The target is transcription elongation factor GreAB from Verrucomicrobiota.

Target sequence: MDKTPLRRAIIGQLQADLDVQTRAALMAREEATHDESRATSKYETHGQEAAYLAGSQAKLAVEIQESIALWNSLPLPDFAPDGVIDIGALVALESRPGRTVWYLLAPRSGGITVGLDGREITLITPQSPLGRQLHGRRIGAVVTLPGRTGAQPHRVTMIE

Starting nanobody, numbered sequentially along the chain: QVKLEESGGGLVQAGGSLRLSCAASERTFSSYNIAWFRQAPGAEREFVAVILWIGGRTYYADSVKGRFTISRDNAKVTVYLQMNNLKREDTAVYFCAVSKNVLFLGGAGKGTYWGQGTQVTVSS

Predicted starting complex, target first:
């Protein structure tokens, strides 16, 4: 399939996340600066906490920027239906007839979910429990996902 | 090693405009966030505006929104701060900075570099 719309959806979600984290980081920096002029113990913890939060959010923003750069250049090849699941593979898993879940095997950004053509696609990495089960497998493979009553078997029904 | 060359500061009447420039290398343009900060006498350095290296998104301090615009010119490898409707409280030394992080924390060991600053003075 043409994966240009999928790439665009992923980058769009990452850009929205970057905006949230960047605004939060800048806001926390401004709060920490104002609190430094208050020289009482009552307010020292508040300023220190704001500075800590700003640093944490700045780190998240850097990680998101690096992810966007990756997704801009990451090859997303087409896979043959009888191919081996590898980075860039869009994979359908079925637990029962009519109950299909979609995953994209990706080097970063695990846990992000995007919508495309009526499908909800969740990104997973090869290092995740599900990613380790899928990497190197083919159509017909059985893998397990967590369910309400324990691990639920799912079969690979499509690779794109 | 990152080199930053600032220009465009000066004396301007209230209500006037100035454009600050910060020239940088192509590598800095492609891999660092670029920002303007300012510092008035006796005050702490405060954030003014930033343009992110990926996606070109821009963010502004509340005190300058709607009056200041940060932009980049890839052909000239230059970042600008267009300052309109200047007020007395905009009087400060303006610093161009580049950083790997969006808060411009740390020094060269953390990928943050500062220019020498350019004076902007707004008179009545």

Every structure and binding outcome here is a computed prediction, and nothing has been measured.

Q: In a word or two, what is the predicted binding consequence of N33H with I54S, relative to the starting nanobody, which is the first template?

A: Steep decline. In the template, the binder's Asn33 in CDR1 hydrogen-bonds to the target's Gln65, and its Ile54 in CDR2 rests against the target's Gln65, Ile68 and Ala69. Histidine alters the hydrogen-bonding geometry and serine removes most of a nonpolar side chain. Either could matter, but the variant cannot be placed reliably on the target.

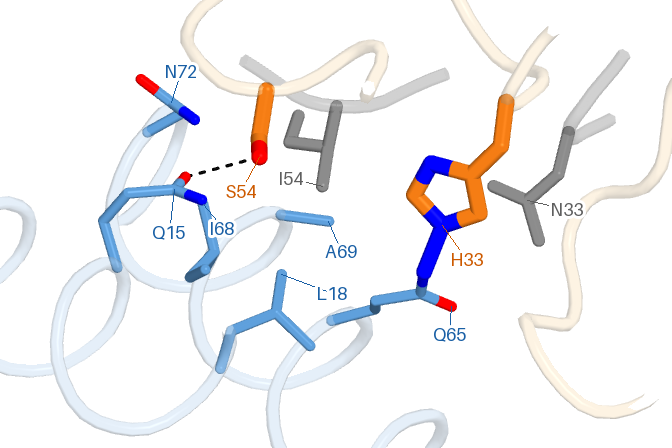
I54S and N33H near the target's Gln65, Ile68 and Ala69, with old side chains gray, new ones orange and target residues blue. Dashes in these pictures mark polar contacts in a single prediction; the discussion ignores those that don't recur across predictions.

Q: True or false: relative to the template, I54Y, R57N and K100I together are predicted to favor binding.

A: False; they are predicted to disfavor it strongly. Tyrosine puts a large ring where Ile54 meets the target's helix. The other changes remove two positive charges: Arg57, which lies against the target's Gln15, and Lys100 in CDR3, which only grazes the target's Val62 and Gln65. No dependable pose emerges to show which change matters.

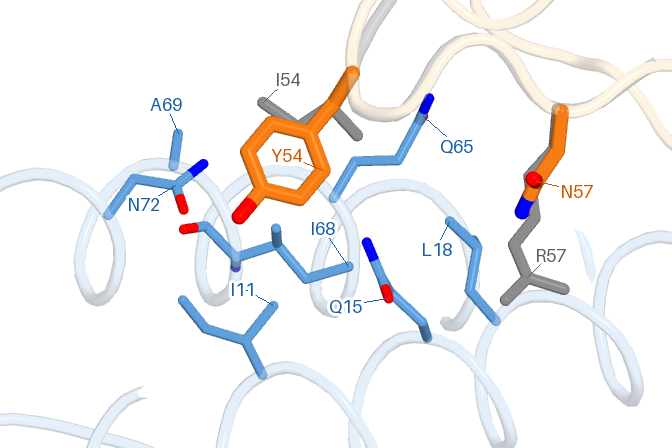
I54Y and R57N, laid onto the template's pose, near the target's Gln15, Ile68 and Ala69.

Q: Is N33Y with L52T expected to help or hurt binding?

A: It hurts badly in the prediction. Tyrosine is much bulkier than the asparagine that bonds to the target's Gln65, and threonine is shorter and more polar than Leu52, which contacts the target's Leu18. Both contacts may suffer, though the model settles on no clear complex.

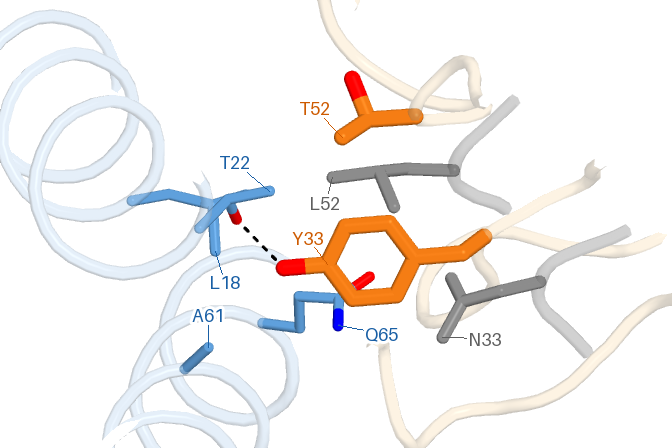
N33Y and L52T near the target's Leu18 and Gln65.

Q: Going by predicted binding, would I regret ordering the variant with G55N, F104I and G106I?

A: No, predicted binding improves, and this variant becomes the template. None of the three original residues touches the target consistently. Now Ile106 in CDR3 nestles against the target's Ala25, Leu26 and Arg29, and its backbone hydrogen-bonds to Arg29. Asn55 just brushes the target's Gln15 and Leu18, as Ile104 does its Leu53 and Ala58.

The binder also shifts. Its Arg45 gains a backbone hydrogen bond to the target's Arg29, Phe47 replaces Phe37 against that arginine, and Arg57 bonds to the target's Gln15 backbone, while Trp53 and Ile54 leave the target's Gln65. Covering a largely nonpolar patch with Ile106 is a plausible source of the gain, but the three changes are not separated.

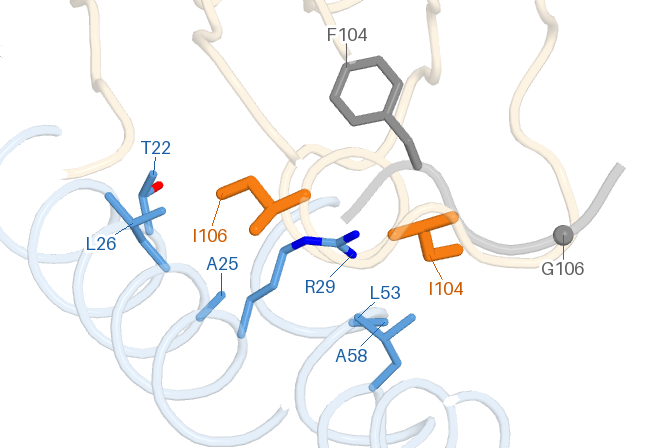
G106I and F104I, with the old binder laid onto the new pose, near the target's Ala25, Leu26, Arg29 and Ala58.

Q: Is the I54V variant predicted to be a stronger binder?

A: Yes, stronger in the model, and I54V is carried forward. The template's Ile54 touches the target's Ile68 and Ala69, while Val54 keeps both and reaches Gln65 too. The binder's Trp53 also comes to rest on Ala69, and its Asp62 gains a backbone hydrogen bond with the target's Glu30. Valine is still branched and nonpolar but one carbon smaller, which probably lets CDR2 sit more snugly on the helix.

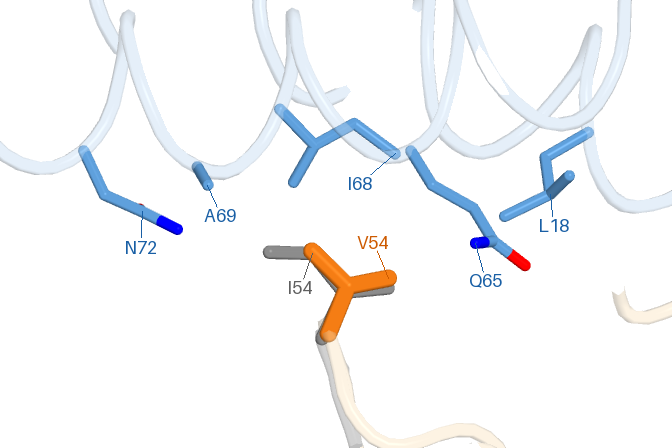
I54V near the target's Gln65, Ile68 and Ala69.

Q: Where does the V54W variant stand relative to the template in predicted binding?

A: Far behind. Val54 fits against the target's Gln65, Ile68 and Ala69, whereas the tryptophan variant has no trustworthy pose. Since trimming isoleucine helps, the likely reason is that this spot lacks room for a double ring.

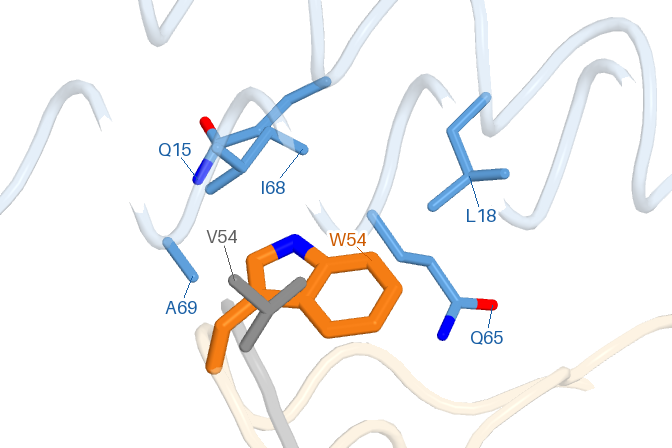
V54W near the target's Gln65, Ile68 and Ala69.

Q: Briefly, what is the predicted effect on binding of V54I with Y59R?

A: Sharp decline. V54I undoes a favorable change. Y59R removes a CDR2 tyrosine that hydrogen-bonds to the target's Asp19 and lies across Asp19, Thr22, Arg23 and Leu26. Arginine could pair with Asp19, but it lacks the ring and would bring positive charge near Arg23. With no reliable placement, that explanation remains a guess.

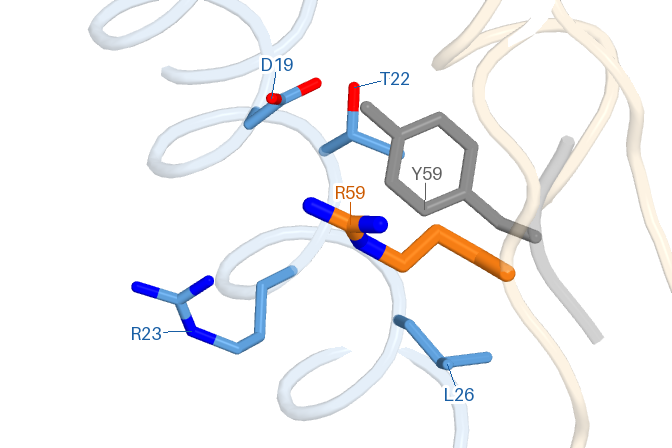
Y59R near the target's Asp19, Thr22, Arg23 and Leu26.

Q: True or false: Y59H with I104M would favor binding in the model.

A: False; modelled binding weakens. His59 still touches the target's Thr22 and Leu26, but loses tyrosine's hydrogen bond to Asp19 and its contact with Arg23. Met104 sits more firmly on the target's Ala58 than isoleucine does. The binder's Arg57 trades its bond to the target's Gln15 for a salt bridge with Asp19, and its Asp62 loses the bond to Glu30. The shorter reach of histidine may be the cost, although it is not tested alone.

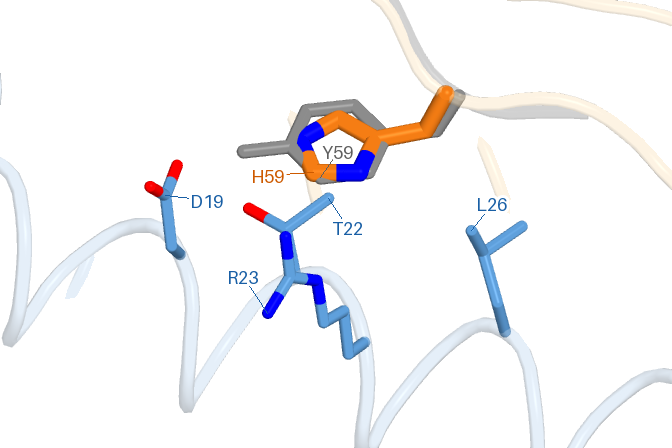
Y59H near the target's Asp19, Thr22, Arg23 and Leu26.

Q: Does N33H with W53H help or hurt predicted binding?

A: It hurts a great deal. Histidines replace the asparagine bonded to the target's Gln65 and the tryptophan covering its Ala69, and no convincing complex forms in the model. All three variants that replace Asn33 fare badly, which suggests it matters, but each carries a second change.

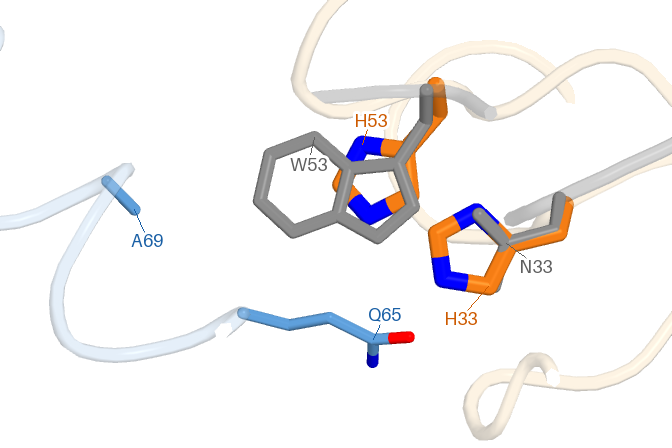
N33H and W53H near the target's Gln65 and Ala69.

Q: If the binding predictions hold, is N101K with V102P and L103D an order I'd regret?

A: Probably; predicted binding gets much worse. In the template's CDR3, Asn101 contacts the target's Ala58 and Val62 and bonds to the Ala58 backbone, Val102 makes only glancing contacts, and Leu103 lies on the target's Gln21, Gln57 and Ala61. Afterwards Lys101 merely skims Val62, Asp103 skims Ala58, and Pro102 has no lasting contact. The pose moves, and the binder's Lys100 loses its backbone hydrogen bond to the target's Gln65. A carboxylate probably suits leucine's uncharged site poorly, and proline may distort the loop.

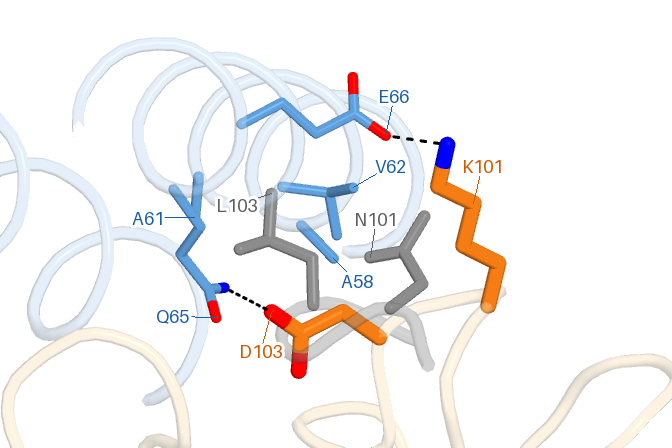
L103D and N101K, with the old binder laid onto the new pose, near the target's Ala58, Ala61 and Val62.

Q: Does the model make the variant with R57K and N101D a stronger binder?

A: Yes, it is predicted to be stronger, and both changes join the template. Where Arg57 bonds to the target's Gln15 backbone, Lys57 forms a salt bridge with Asp19, though it also lies near the like-charged Arg23. Asp101 keeps asparagine's contacts with the target's Ala58 and Val62, and its hydrogen bond moves to the Val62 backbone. The binder's Phe37 returns to the target's Arg29, and its Asp62 leaves Glu30, losing both a hydrogen bond and a close approach of negative charges. Better charge matching may explain the gain, but neither change can claim it alone.

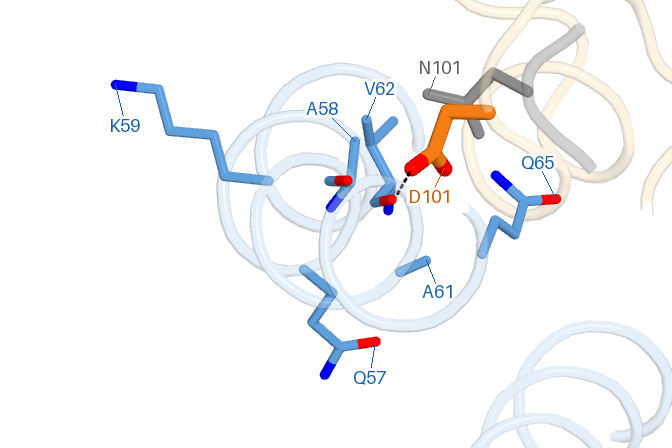
N101D near the target's Ala58, Ala61 and Val62.

Q: Where do K100R, D101F and G107L together leave predicted binding, compared with the template?

A: Behind it. Arg100 keeps lysine's backbone bond to the target's Gln65. Phe101 still touches the target's Val62, but gives up aspartate's hydrogen bond and its contact with Ala58. Leu107 presses on the target's Arg29, which glycine hardly reaches, and the binder's Phe47 takes over from Phe37 there. The added nonpolar contact apparently does not make up for what is lost.

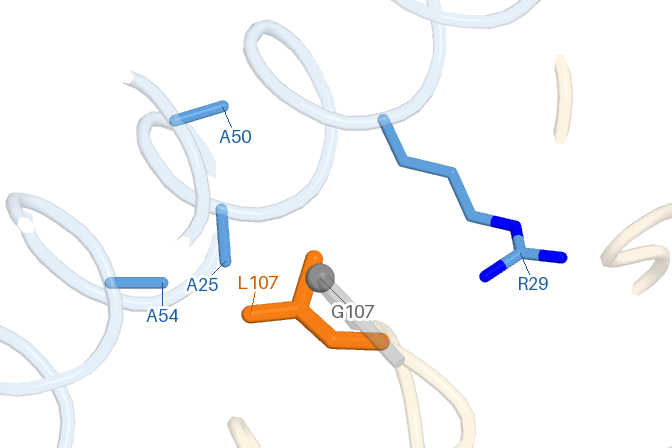
G107L near the target's Arg29 and Ala50.

Q: In a word or two, what is the expected binding consequence of V54I with D101Y?

A: Large decline. Ile54 keeps valine's contacts with the target's Ile68 and Ala69 but loses Gln65. Tyr101 retains the target's Val62 and hydrogen-bonds to Glu66, abandoning Ala58 and the bond to the Val62 backbone. The binder's Asn33, Leu52 and Trp53 also lose their holds on Gln65, Leu18 and Ala69, respectively. Two larger side chains may be prying this side of the interface open.

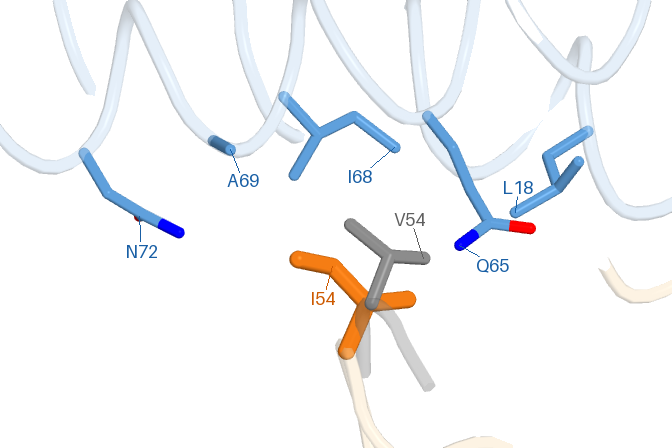
V54I near the target's Gln65, Ile68 and Ala69.

Q: True or false: Y59F with I106F is computed to favor binding over the template.

A: False; computed binding falls a long way. Phe59 lacks the hydroxyl that lets tyrosine bond to the target's Asp19, and Phe106 puts a rigid ring where isoleucine meets the target's Ala25, Leu26 and Arg29. The pose is too uncertain to apportion the loss.

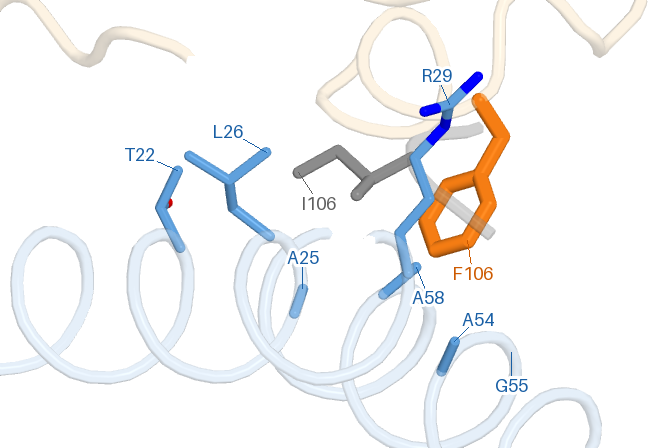
I106F near the target's Ala25, Leu26 and Arg29.

Q: On its own, is I106F predicted to help or hurt?

A: It hurts severely in the model. Phe106 still touches the target's Arg29, but swaps Ala25 and Leu26 for Ala54 and Ala58 and loses the backbone hydrogen bond. The binder shifts, pulling its Phe37 and Arg45 off Arg29, while its Val54 finds the target's Gln15 and Leu18. The ring seems unable to sit where isoleucine does. Because this change suffices for a large loss, the previous variant says little about Y59F.

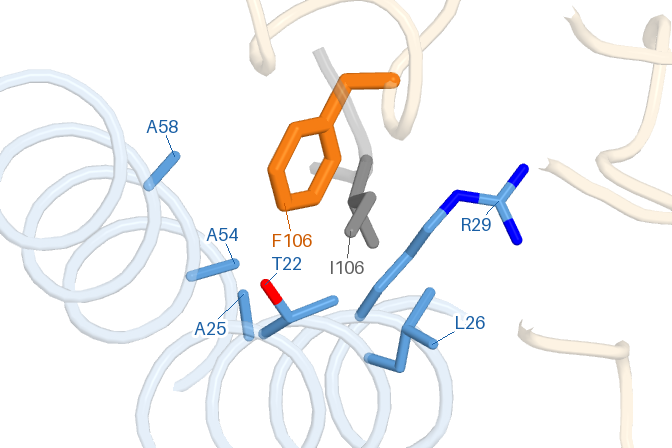
I106F near the target's Leu26, Arg29, Ala54 and Ala58.

Q: Judging by modelled binding, would I regret ordering V102W with L103M?

A: Probably; modelled binding is far weaker. Trp102 leans on the target's Thr22, which valine only brushes. Met103 contacts just the target's Ala58, whereas leucine spans its Gln21, Ala54, Gln57 and Ala61. The pose changes, and the binder's Asn33 and Lys100 both lose their bonds to the target's Gln65. The bulky tryptophan may displace the loop, or methionine may fill leucine's site less well.

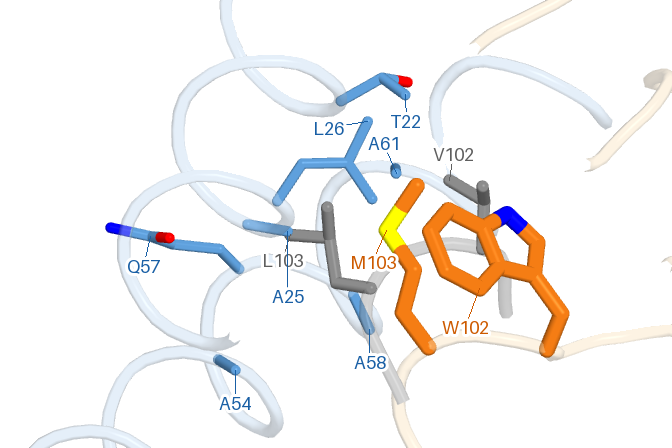
L103M and V102W near the target's Thr22, Ala58 and Ala61.

Q: Is the I106W variant expected to be a stronger binder?

A: No, it is predicted to be weaker. Trp106 keeps the target's Ala25 and adds Ala54 and Ala58, but loses Leu26, Arg29 and the backbone hydrogen bond. As with phenylalanine, the binder shifts and its Phe37 and Arg45 leave Arg29. Both rings appear to disturb the arrangement around that arginine, though the contacts do not clearly explain why the larger one costs less.

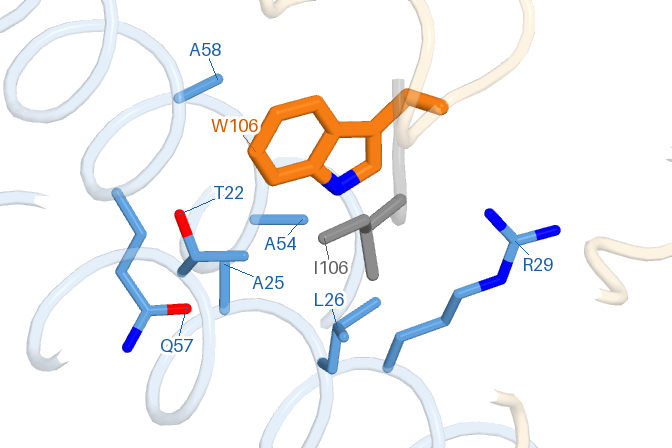
I106W near the target's Ala25, Arg29, Ala54 and Ala58.

The best design overall carries I54V, G55N, R57K, N101D, F104I and G106I. Its predicted binding is far better than that of the starting nanobody, and its modelled interface is moderately confident.

Final sequence: QVKLEESGGGLVQAGGSLRLSCAASERTFSSYNIAWFRQAPGAEREFVAVILWVNGKTYYADSVKGRFTISRDNAKVTVYLQMNNLKREDTAVYFCAVSKDVLILIGAGKGTYWGQGTQVTVSS

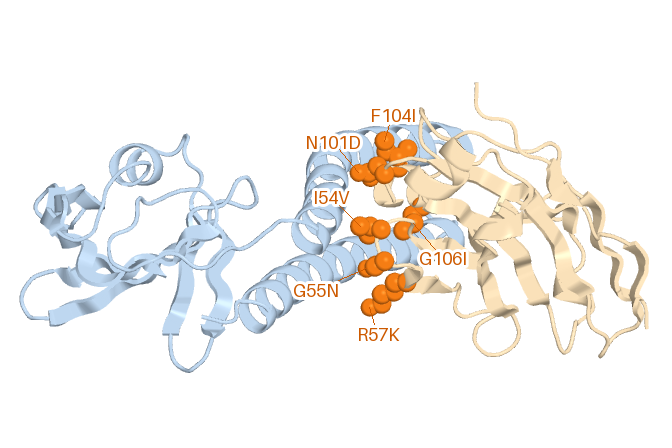
The whole final complex, with the target pale blue, the binder pale orange and side chains that differ from the start as orange spheres.

The predictions favor a binder that covers this target's helical surface with compact nonpolar side chains and a few well-placed hydrogen bonds. The clearest preferences, supported by single changes, are for valine over isoleucine or tryptophan at binder position 54, against the target's Gln65, Ile68 and Ala69, and for isoleucine over phenylalanine or tryptophan at 106, against its Ala25, Leu26 and Arg29. The binder's Phe37 and Arg45 also engage Arg29 from the framework.

With less certainty, since these positions change only in combination, the predictions favor tyrosine at 59 and lysine at 57 to meet the target's Asp19, and asparagine at 33 to bond with its Gln65. They also favor keeping Leu52 and Trp53 on the target's Leu18 and Ala69, a small polar residue such as aspartate at 101 beside its Ala58 and Val62, and leucine at 103 against its Gln21, Ala54, Gln57 and Ala61. They disfavor aromatic rings at 54 and 106, and probably bulk at 101, charge at 103 and changes that break the hydrogen bonds to the target's Arg29 and Gln65.